# Fitting a nanobody to a pyridoxamine 5'-phosphate oxidase family protein

How can a binder cover greasy side chains while also satisfying the polar groups between them? This site on a pyridoxamine 5'-phosphate oxidase family protein poses that problem: aromatic and aliphatic residues lie alongside a threonine, an arginine and a stretch of loop backbone. All structures and binding effects described here are computed predictions, not measurements.

Target sequence: MLDPQIRDLAQAKNFAALTVIPASGHPMTHVMWVDADDEHILINTDIDRAKAKAMDADPRVTVAIWDAENPYRYAEVRGRVVSSVAGQEAADHINKLAGKYVGGPYTFGPTDSRVLYRIEPIRQRMM

Starting nanobody: QVQLQESGGGLVQAGGSLRLSCTTSGRTSSILNVSWFRQAPGEEREFVGAINVDDGRTYYADSVKGRFTISRDNAKNTFYLQMNSLKTEDTAVYYCAALTGDPDSPPSLKIYWGQGTQVTVSS

The predicted pose of the binder on its target:
């Protein structure tokens, strides 16, 4: 179960660093929009991106989330991708994220190639 | 950098029409979309509509669908908000905004705002 403080950090208007393991085995980190529900960290990206391909092939991820108002307050979630969904659910979710971060719907690219990844926490730390 | 200048605001009777313009300059080739927002006194800024620069798709808030239309003039780098069937609740300062950057790299995203133009709809 996701720690409520970490869920709240992910649901607020904060950025996250997503680390994935590509085929080379060398970790790759990208700064992303982030979300959460009561159980999972939620990440939305385009299916054609390297981070999506990495997560599809190897479910091991780490997510760091910091408080935009106080960057010394941050969380680390060692997690595993437990689902990936496309289609309307992923499109609805990227529109929700756009509302949080930019104040309106996602109008900066196609939504029909978005994928929503659900990440189960294995280890969690709030600093 | 991208600069935006709104124009065309003013006083109009309910049921009337008004067209706002947003002229863009600077690094306009980096613009992903142009959006319109509005803010009434004591309220949060609210999304009105947007146009995607690459494919021309338009998006509208439910409160303005069927009454407002966004268009552009590529030769002039100008975007328009045509507002028809205006209501007193449409009274607000209207802002155009340009989003630049890579949407899959959120720290690269920047929003550039115009100065705003007042629209007042009287009954």
């Amino acid at each position: 179960m996701l720690d409520p403080q970490i869920r709240d950090l992910a649901q607020a208007k904060n950025f996250a660093a997503l680390t994935v393991i590509p085929a080379s085995g060398h970790p790759m980190t990208h700064v992303m929009w982030v979300d959460a529900d009561d159980e999972h960290i939620l990440i939305n990206t385009d299916i054609d991106r390297a981070k999506a391909k990495a997560m599809d092939a190897d479910p091991r991820v780490t997510v760091a989330i910091w408080d935009a108002e106080n960057p010394y307050r941050y969380a680390e979630v060692r997690g595993r991708v437990v689902s990936s969904v496309a289609g309307q659910e992923a499109a609805d979710h990227i529109n929700k994220l756009a509302g949080k971060y930019v104040g309106g719907p996602y109008t900066f690219g196609p939504t029909d190639s978005r994928v929503l990844y659900r990440i189960e926490p294995i280890r969690q730390r709030m600093m | 950098q991208v600069q935006l200048q709104e124009s065309g605001g003013g006083l109009v009777q309910a049921g009337g029409s008004l067209r706002l313009s947003c002229t863009t300059s600077g690094r306009t080739s980096s613009i992903l979309n142009v959006s319109w927002f509005r803010q009434a006194p004591g309220e949060e800024r609210e999304f009105v509509g947007a146009i995607n620069v690459d494919d021309g798709r338009t998006y509208y808030a439910d409160s303005v669908k069927g009454r407002f239309t966004i268009s552009r003039d590529n030769a002039k780098n100008t975007f328009y908000l045509q507002m028809n069937s205006l209501k007193t609740e449409d009274t607000a300062v209207y802002y155009c905004a340009a989003l630049t950057g890579d949407p899959d790299s959120p720290p690269s995203l920047k929003i550039y705002w115009g100065q705003g133009t007042q629209v007042t709809v009287s009954s």

Numbering is sequential along each chain and follows no antibody scheme. The nanobody's three variable loops, CDR1 to CDR3, and part of its framework meet the target segment from Val102 to Pro110. CDR3 also reaches the target's Phe15, Val31, Met32, Trp33 and Arg49. Each mutant is compared with the parent sequence, meaning the best design so far.

## 1. Ala50Asn

Ala50, in CDR2, rests against target Thr107. The prediction marks Ala50Asn as a probable worse binder. No reliable pose emerges, so we can only infer that the larger, polar amide fits poorly where a methyl group sat.

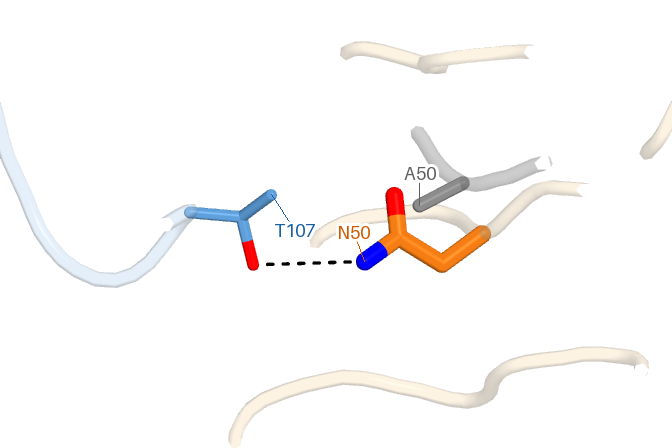
Ala50Asn beside target Thr107, with the old side chain in gray, the new one in orange and the target in blue. Dashes in these pictures mark polar contacts in a single prediction; the text follows the consensus of the predictions, so the two can differ.

## 2. Asn52Trp

Asn52, in CDR2, hydrogen-bonds to the backbone of target Thr107. With Asn52Trp applied, predicted binding is reduced. The mutant cannot be placed with confidence, but a bulky indole seems unlikely to reproduce the small amide's bonding geometry.

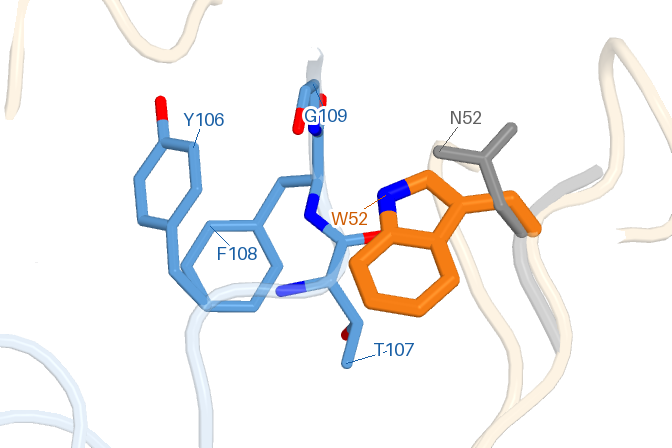
Asn52Trp laid onto the parent's pose, with target Tyr106 through Gly109.

## 3. Asn33Phe

Asn33, in CDR1, hydrogen-bonds to target Thr107 and lies against Phe108. The Asn33Phe mutant is predicted to perform worse than the parent sequence. Its pose is uncertain. Phenylalanine gives up the polar group, and its ring may be too large for the space.

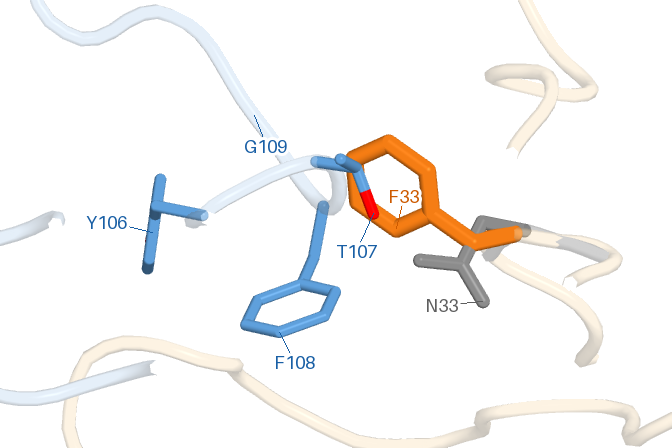
Asn33Phe laid onto the parent's pose, with target Tyr106 through Gly109.

## 4. Leu32Tyr

Leu32, in CDR1, has no consistent target contact at this stage. Leu32Tyr is computed to be a likely worse binder. With no dependable pose for the mutant, the contacts offer no explanation.

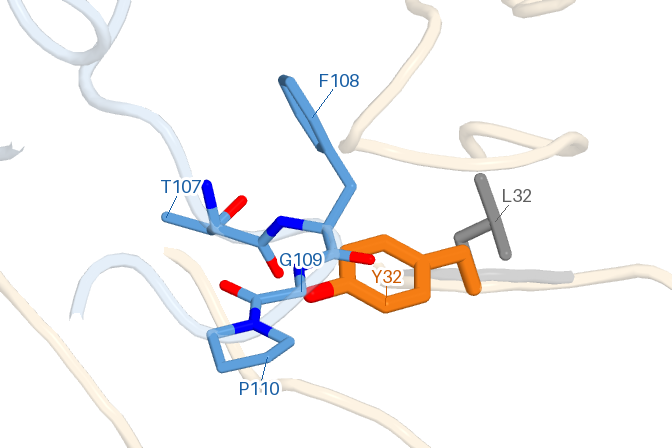
Leu32Tyr laid onto the parent's pose, with target Thr107 through Pro110.

## 5. Leu99Ile

Leu99, in CDR3, touches target Phe108. With Leu99Ile applied, predicted binding is greatly enhanced, and the mutation is carried forward.

Ile99 keeps Phe108 and also reaches target Val102, although binder Asn33 loses its own Phe108 contact. Leucine and isoleucine are isomers, with isoleucine branching one carbon nearer the backbone. The gain therefore probably comes from shape, which lets one side chain meet two hydrophobic partners.

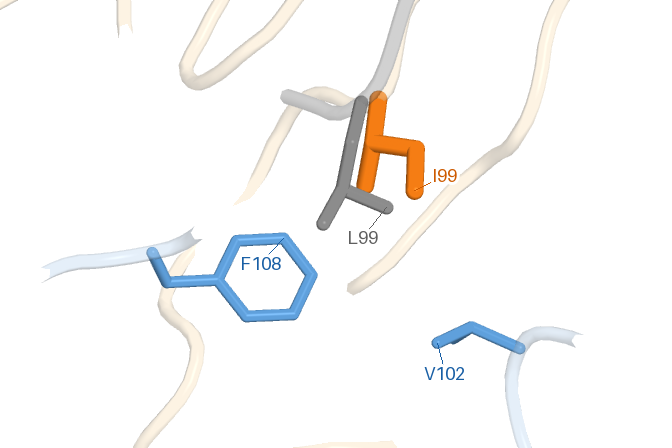
Leu99Ile with target Val102 and Phe108.

## 6. Arg57Thr

Arg57, in CDR2, only grazes target Pro110. The Arg57Thr mutant is predicted to perform on par with the parent sequence and is not kept. Thr57 makes no lasting target contact, suggesting that the arginine's light touch contributes little.

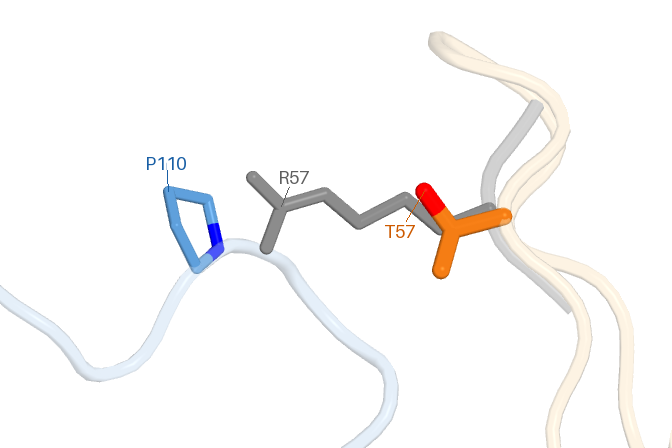
Arg57Thr with target Pro110.

## 7. Asn33Glu

Binder Asn33 still holds its hydrogen bond to target Thr107. Asn33Glu is expected to be a much worse binder. No trustworthy pose is available. A plausible reason is the cost of stripping water from a carboxylate beside target Thr107 and Phe108, neither of which can balance its charge.

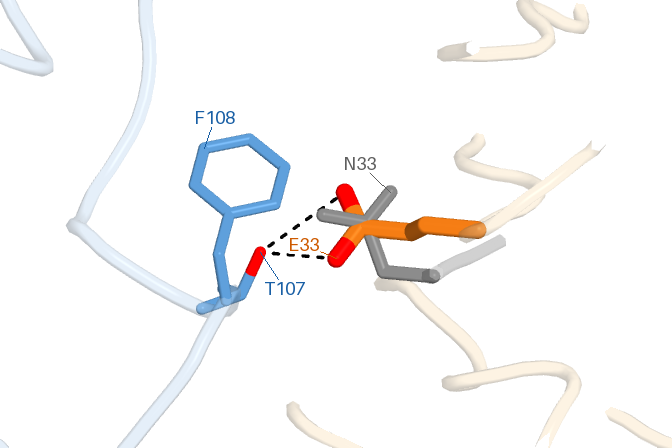
Asn33Glu with target Thr107 and Phe108.

## 8. Pro106Val

Pro106, in CDR3, sits against target Phe15, Met32 and Trp33. With Pro106Val applied, modelled binding is reduced.

Val106 keeps those partners and adds both packing and a backbone-to-backbone hydrogen bond with target Val31. Binder Asp102 gains a salt bridge to target Arg49, and binder Pro103 and Asp104 reach target Tyr106 and Thr45, respectively. Binder Pro107, however, loses target Phe15. Added contacts need not mean a better design: proline's ring restricts the backbone, and that stiffness may be worth more here.

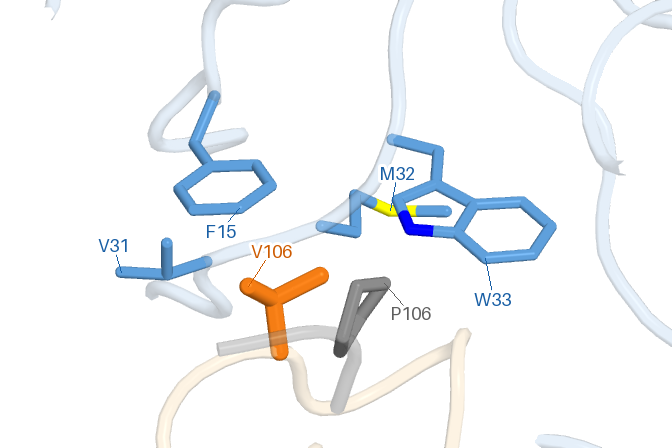
Pro106Val with target Phe15, Val31, Met32 and Trp33.

## 9. Pro103Ile

Pro103, also in CDR3, contacts target Phe108. The Pro103Ile mutant is predicted to perform better than the parent sequence, so Ile103 is carried forward with Ile99.

The new residue meets the same ring, while binder Asp104 loses its packing against target Arg49 but keeps the salt bridge. The contacts alone do not explain the gain. A larger hydrophobic side chain may simply cover Phe108 better.

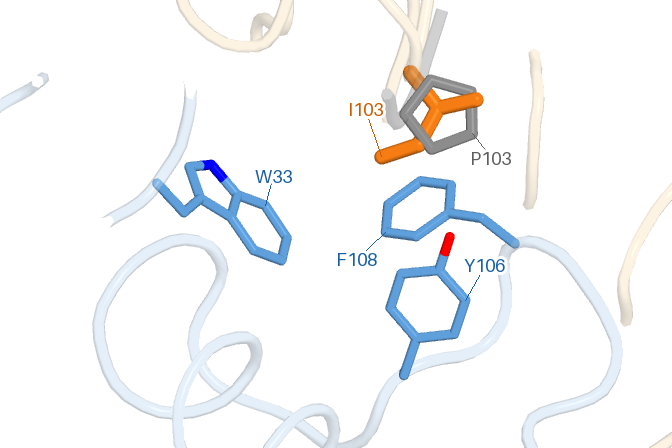
Pro103Ile with target Trp33, Tyr106 and Phe108.

## 10. Leu32Thr

In the current parent sequence, binder Leu32 leans on target Phe108. Leu32Thr comes out as a far worse binder in the prediction.

Thr32 hardly reaches the ring. Binder Asn33 regains Phe108, binder Asp102 forms a salt bridge with target Arg49, and binder Asp104 hydrogen-bonds to target Thr45. These additions apparently cannot replace the hydrophobic cover that leucine supplies.

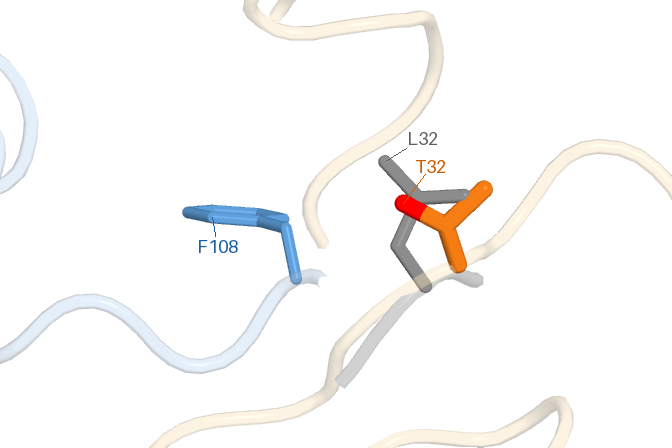
Leu32Thr with target Phe108.

## 11. Ile99Arg

Binder Ile99 spans target Val102 and Phe108. With Ile99Arg applied, predicted binding falls sharply. The mutant has no well-defined pose, and a long, charged side chain is presumably a poor match for two nonpolar partners.

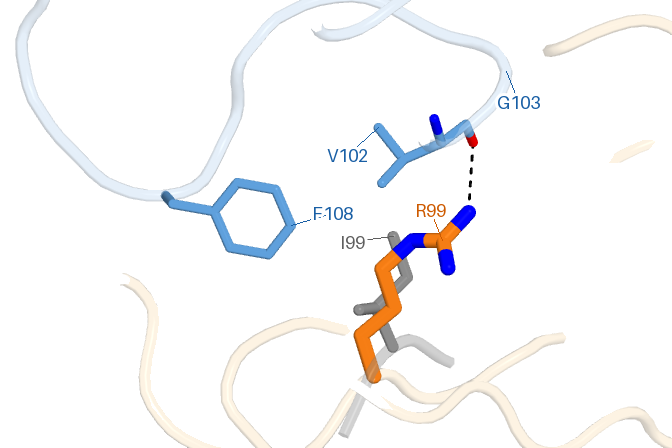
Ile99Arg with target Val102, Gly103 and Phe108.

## 12. Arg57Ile

Binder Arg57 makes only glancing contact with target Pro110. The Arg57Ile mutant is predicted to perform far worse than the parent sequence. Ile57 has no persistent target contact, but neither does the tolerated threonine, which is also branched next to the backbone. The contacts leave this loss unexplained.

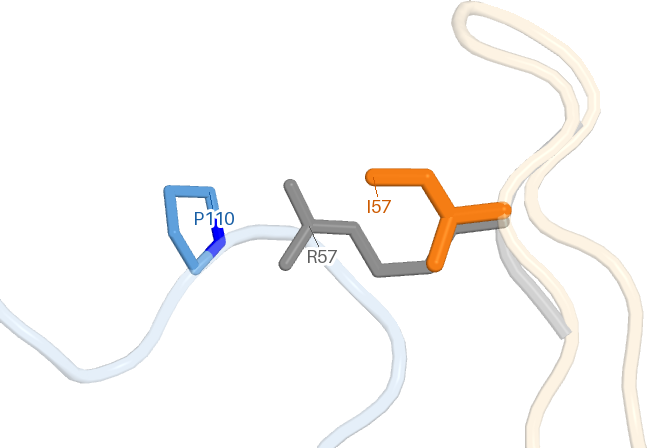
Arg57Ile with target Pro110.

## 13. Ile103Met

Binder Ile103 lies against target Phe108. Ile103Met is computed to be a roughly neutral change, and isoleucine stays. Met103 touches both Phe108 and Trp33 of the target, so this position seems to accept hydrophobic chains of similar size but different shape.

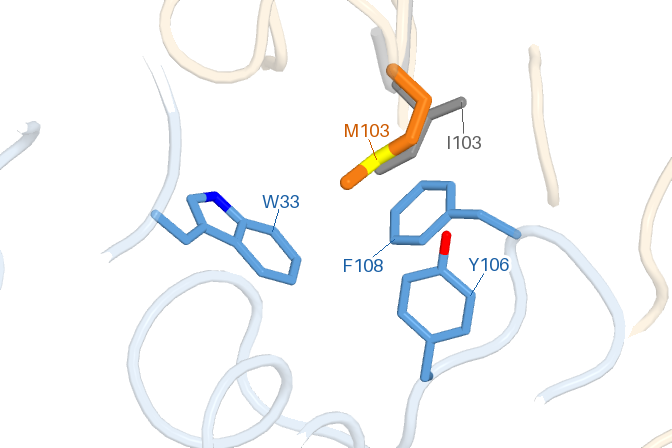
Ile103Met with target Trp33, Tyr106 and Phe108.

## 14. Asn33Val

Binder Asn33 contributes a hydrogen bond to target Thr107. With Asn33Val applied, predicted binding is enhanced, and the mutation joins the parent sequence.

Val33 trades that bond for packing against target Thr107 and Phe108, and binder Leu109 now meets Phe108 too. Taken with the phenylalanine and glutamate mutants, this suggests a position suited to a compact, uncharged residue. An interface hydrogen bond largely replaces bonds to water, so well-fitted nonpolar surface can be worth more.

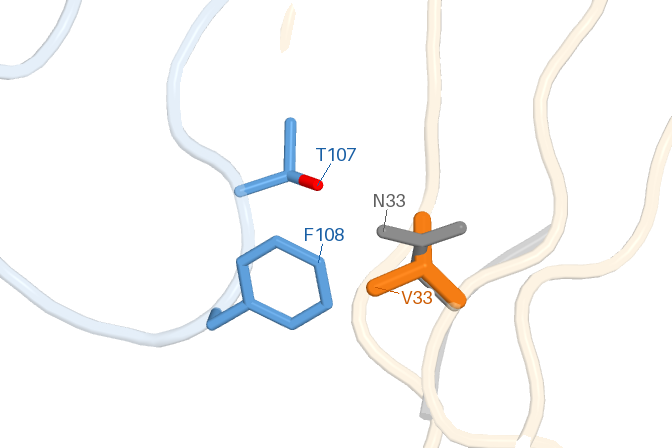
Asn33Val with target Thr107 and Phe108.

## 15. Asp104Glu

Asp104, in CDR3, forms a salt bridge with target Arg49. The Asp104Glu mutant is predicted to match the parent sequence, which keeps aspartate. Glu104 makes the same bridge, probably because the flexible side chains can accommodate an extra methylene.

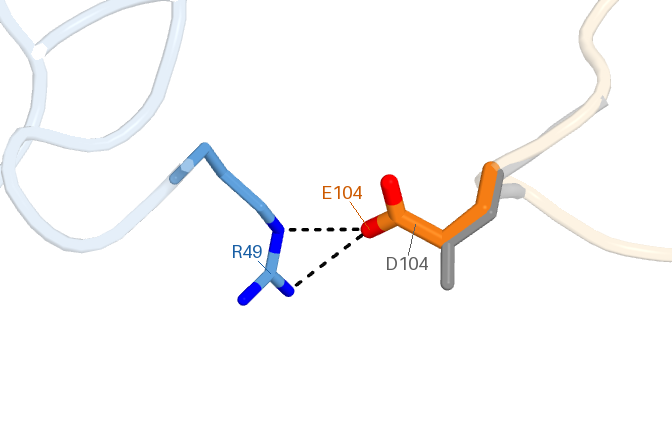
Asp104Glu with target Arg49.

## 16. Arg57Phe

Binder Arg57 sits at the rim of the interface, brushing target Pro110. Arg57Phe is modelled as a probably neutral change and is not adopted. Phe57 finds no stable partner on the target, so its ring appears to add nothing.

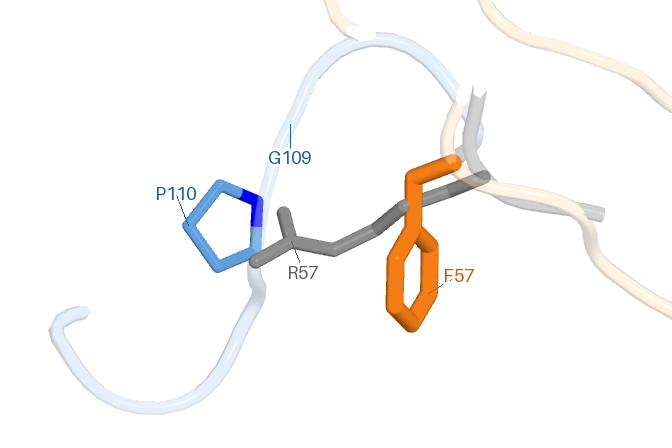
Arg57Phe with target Gly109 and Pro110.

## 17. Leu32Ile

Binder Leu32 helps cover target Phe108. With Leu32Ile applied, predicted binding is maintained, and leucine remains. Ile32 preserves the contact, consistent with a preference for an aliphatic side chain large enough to reach the ring.

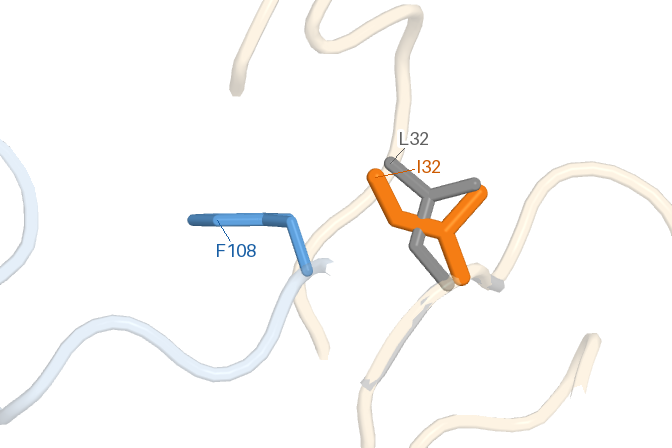
Leu32Ile with target Phe108.

## What this target wants from a binder

The best design combines Leu99Ile, Pro103Ile and Asn33Val. It has a confidently modelled interface and is predicted to bind far better than the starting nanobody.

Final sequence: QVQLQESGGGLVQAGGSLRLSCTTSGRTSSILVVSWFRQAPGEEREFVGAINVDDGRTYYADSVKGRFTISRDNAKNTFYLQMNSLKTEDTAVYYCAAITGDIDSPPSLKIYWGQGTQVTVSS

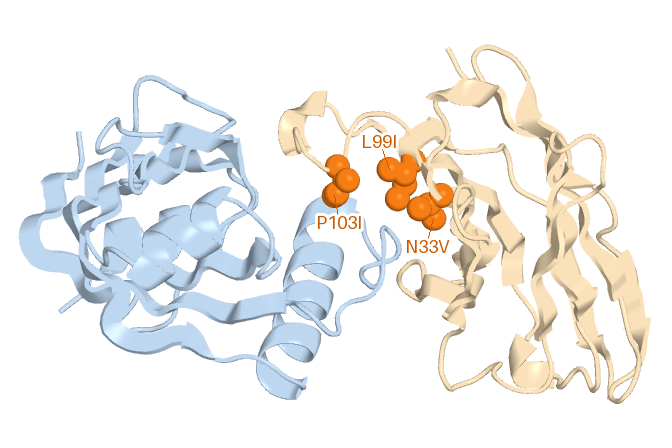
The whole final complex, with the target in pale blue, the binder in pale orange, and binder Val33, Ile99 and Ile103 as orange spheres.

Above all, the predictions favor aliphatic side chains around target Phe108, supplied by binder positions 32, 33, 99, 103 and 109. They prefer leucine or isoleucine at 32, valine at 33, and isoleucine or methionine at 103. At 99 they strongly prefer isoleucine, which also reaches target Val102.

Around this core, they favor keeping the binder's small Ala50 against target Thr107, its Asn52 bonded to the target backbone at Thr107 and Phe108, and its Pro106 against target Phe15, Met32 and Trp33. Either acidic residue at binder position 104 pairs with target Arg49. Binder Phe37, Phe47, Tyr59, Pro107 and Ile111 add further packing, though, like Leu109, they are untested by mutation.

The predictions disfavor charge in the core (Glu33, Arg99), large aromatic rings at binder positions 32, 33 and 52, and polar replacements such as Thr32 and Asn50. Even the rim calls for care: binder position 57 is predicted to tolerate threonine and phenylalanine, but not isoleucine.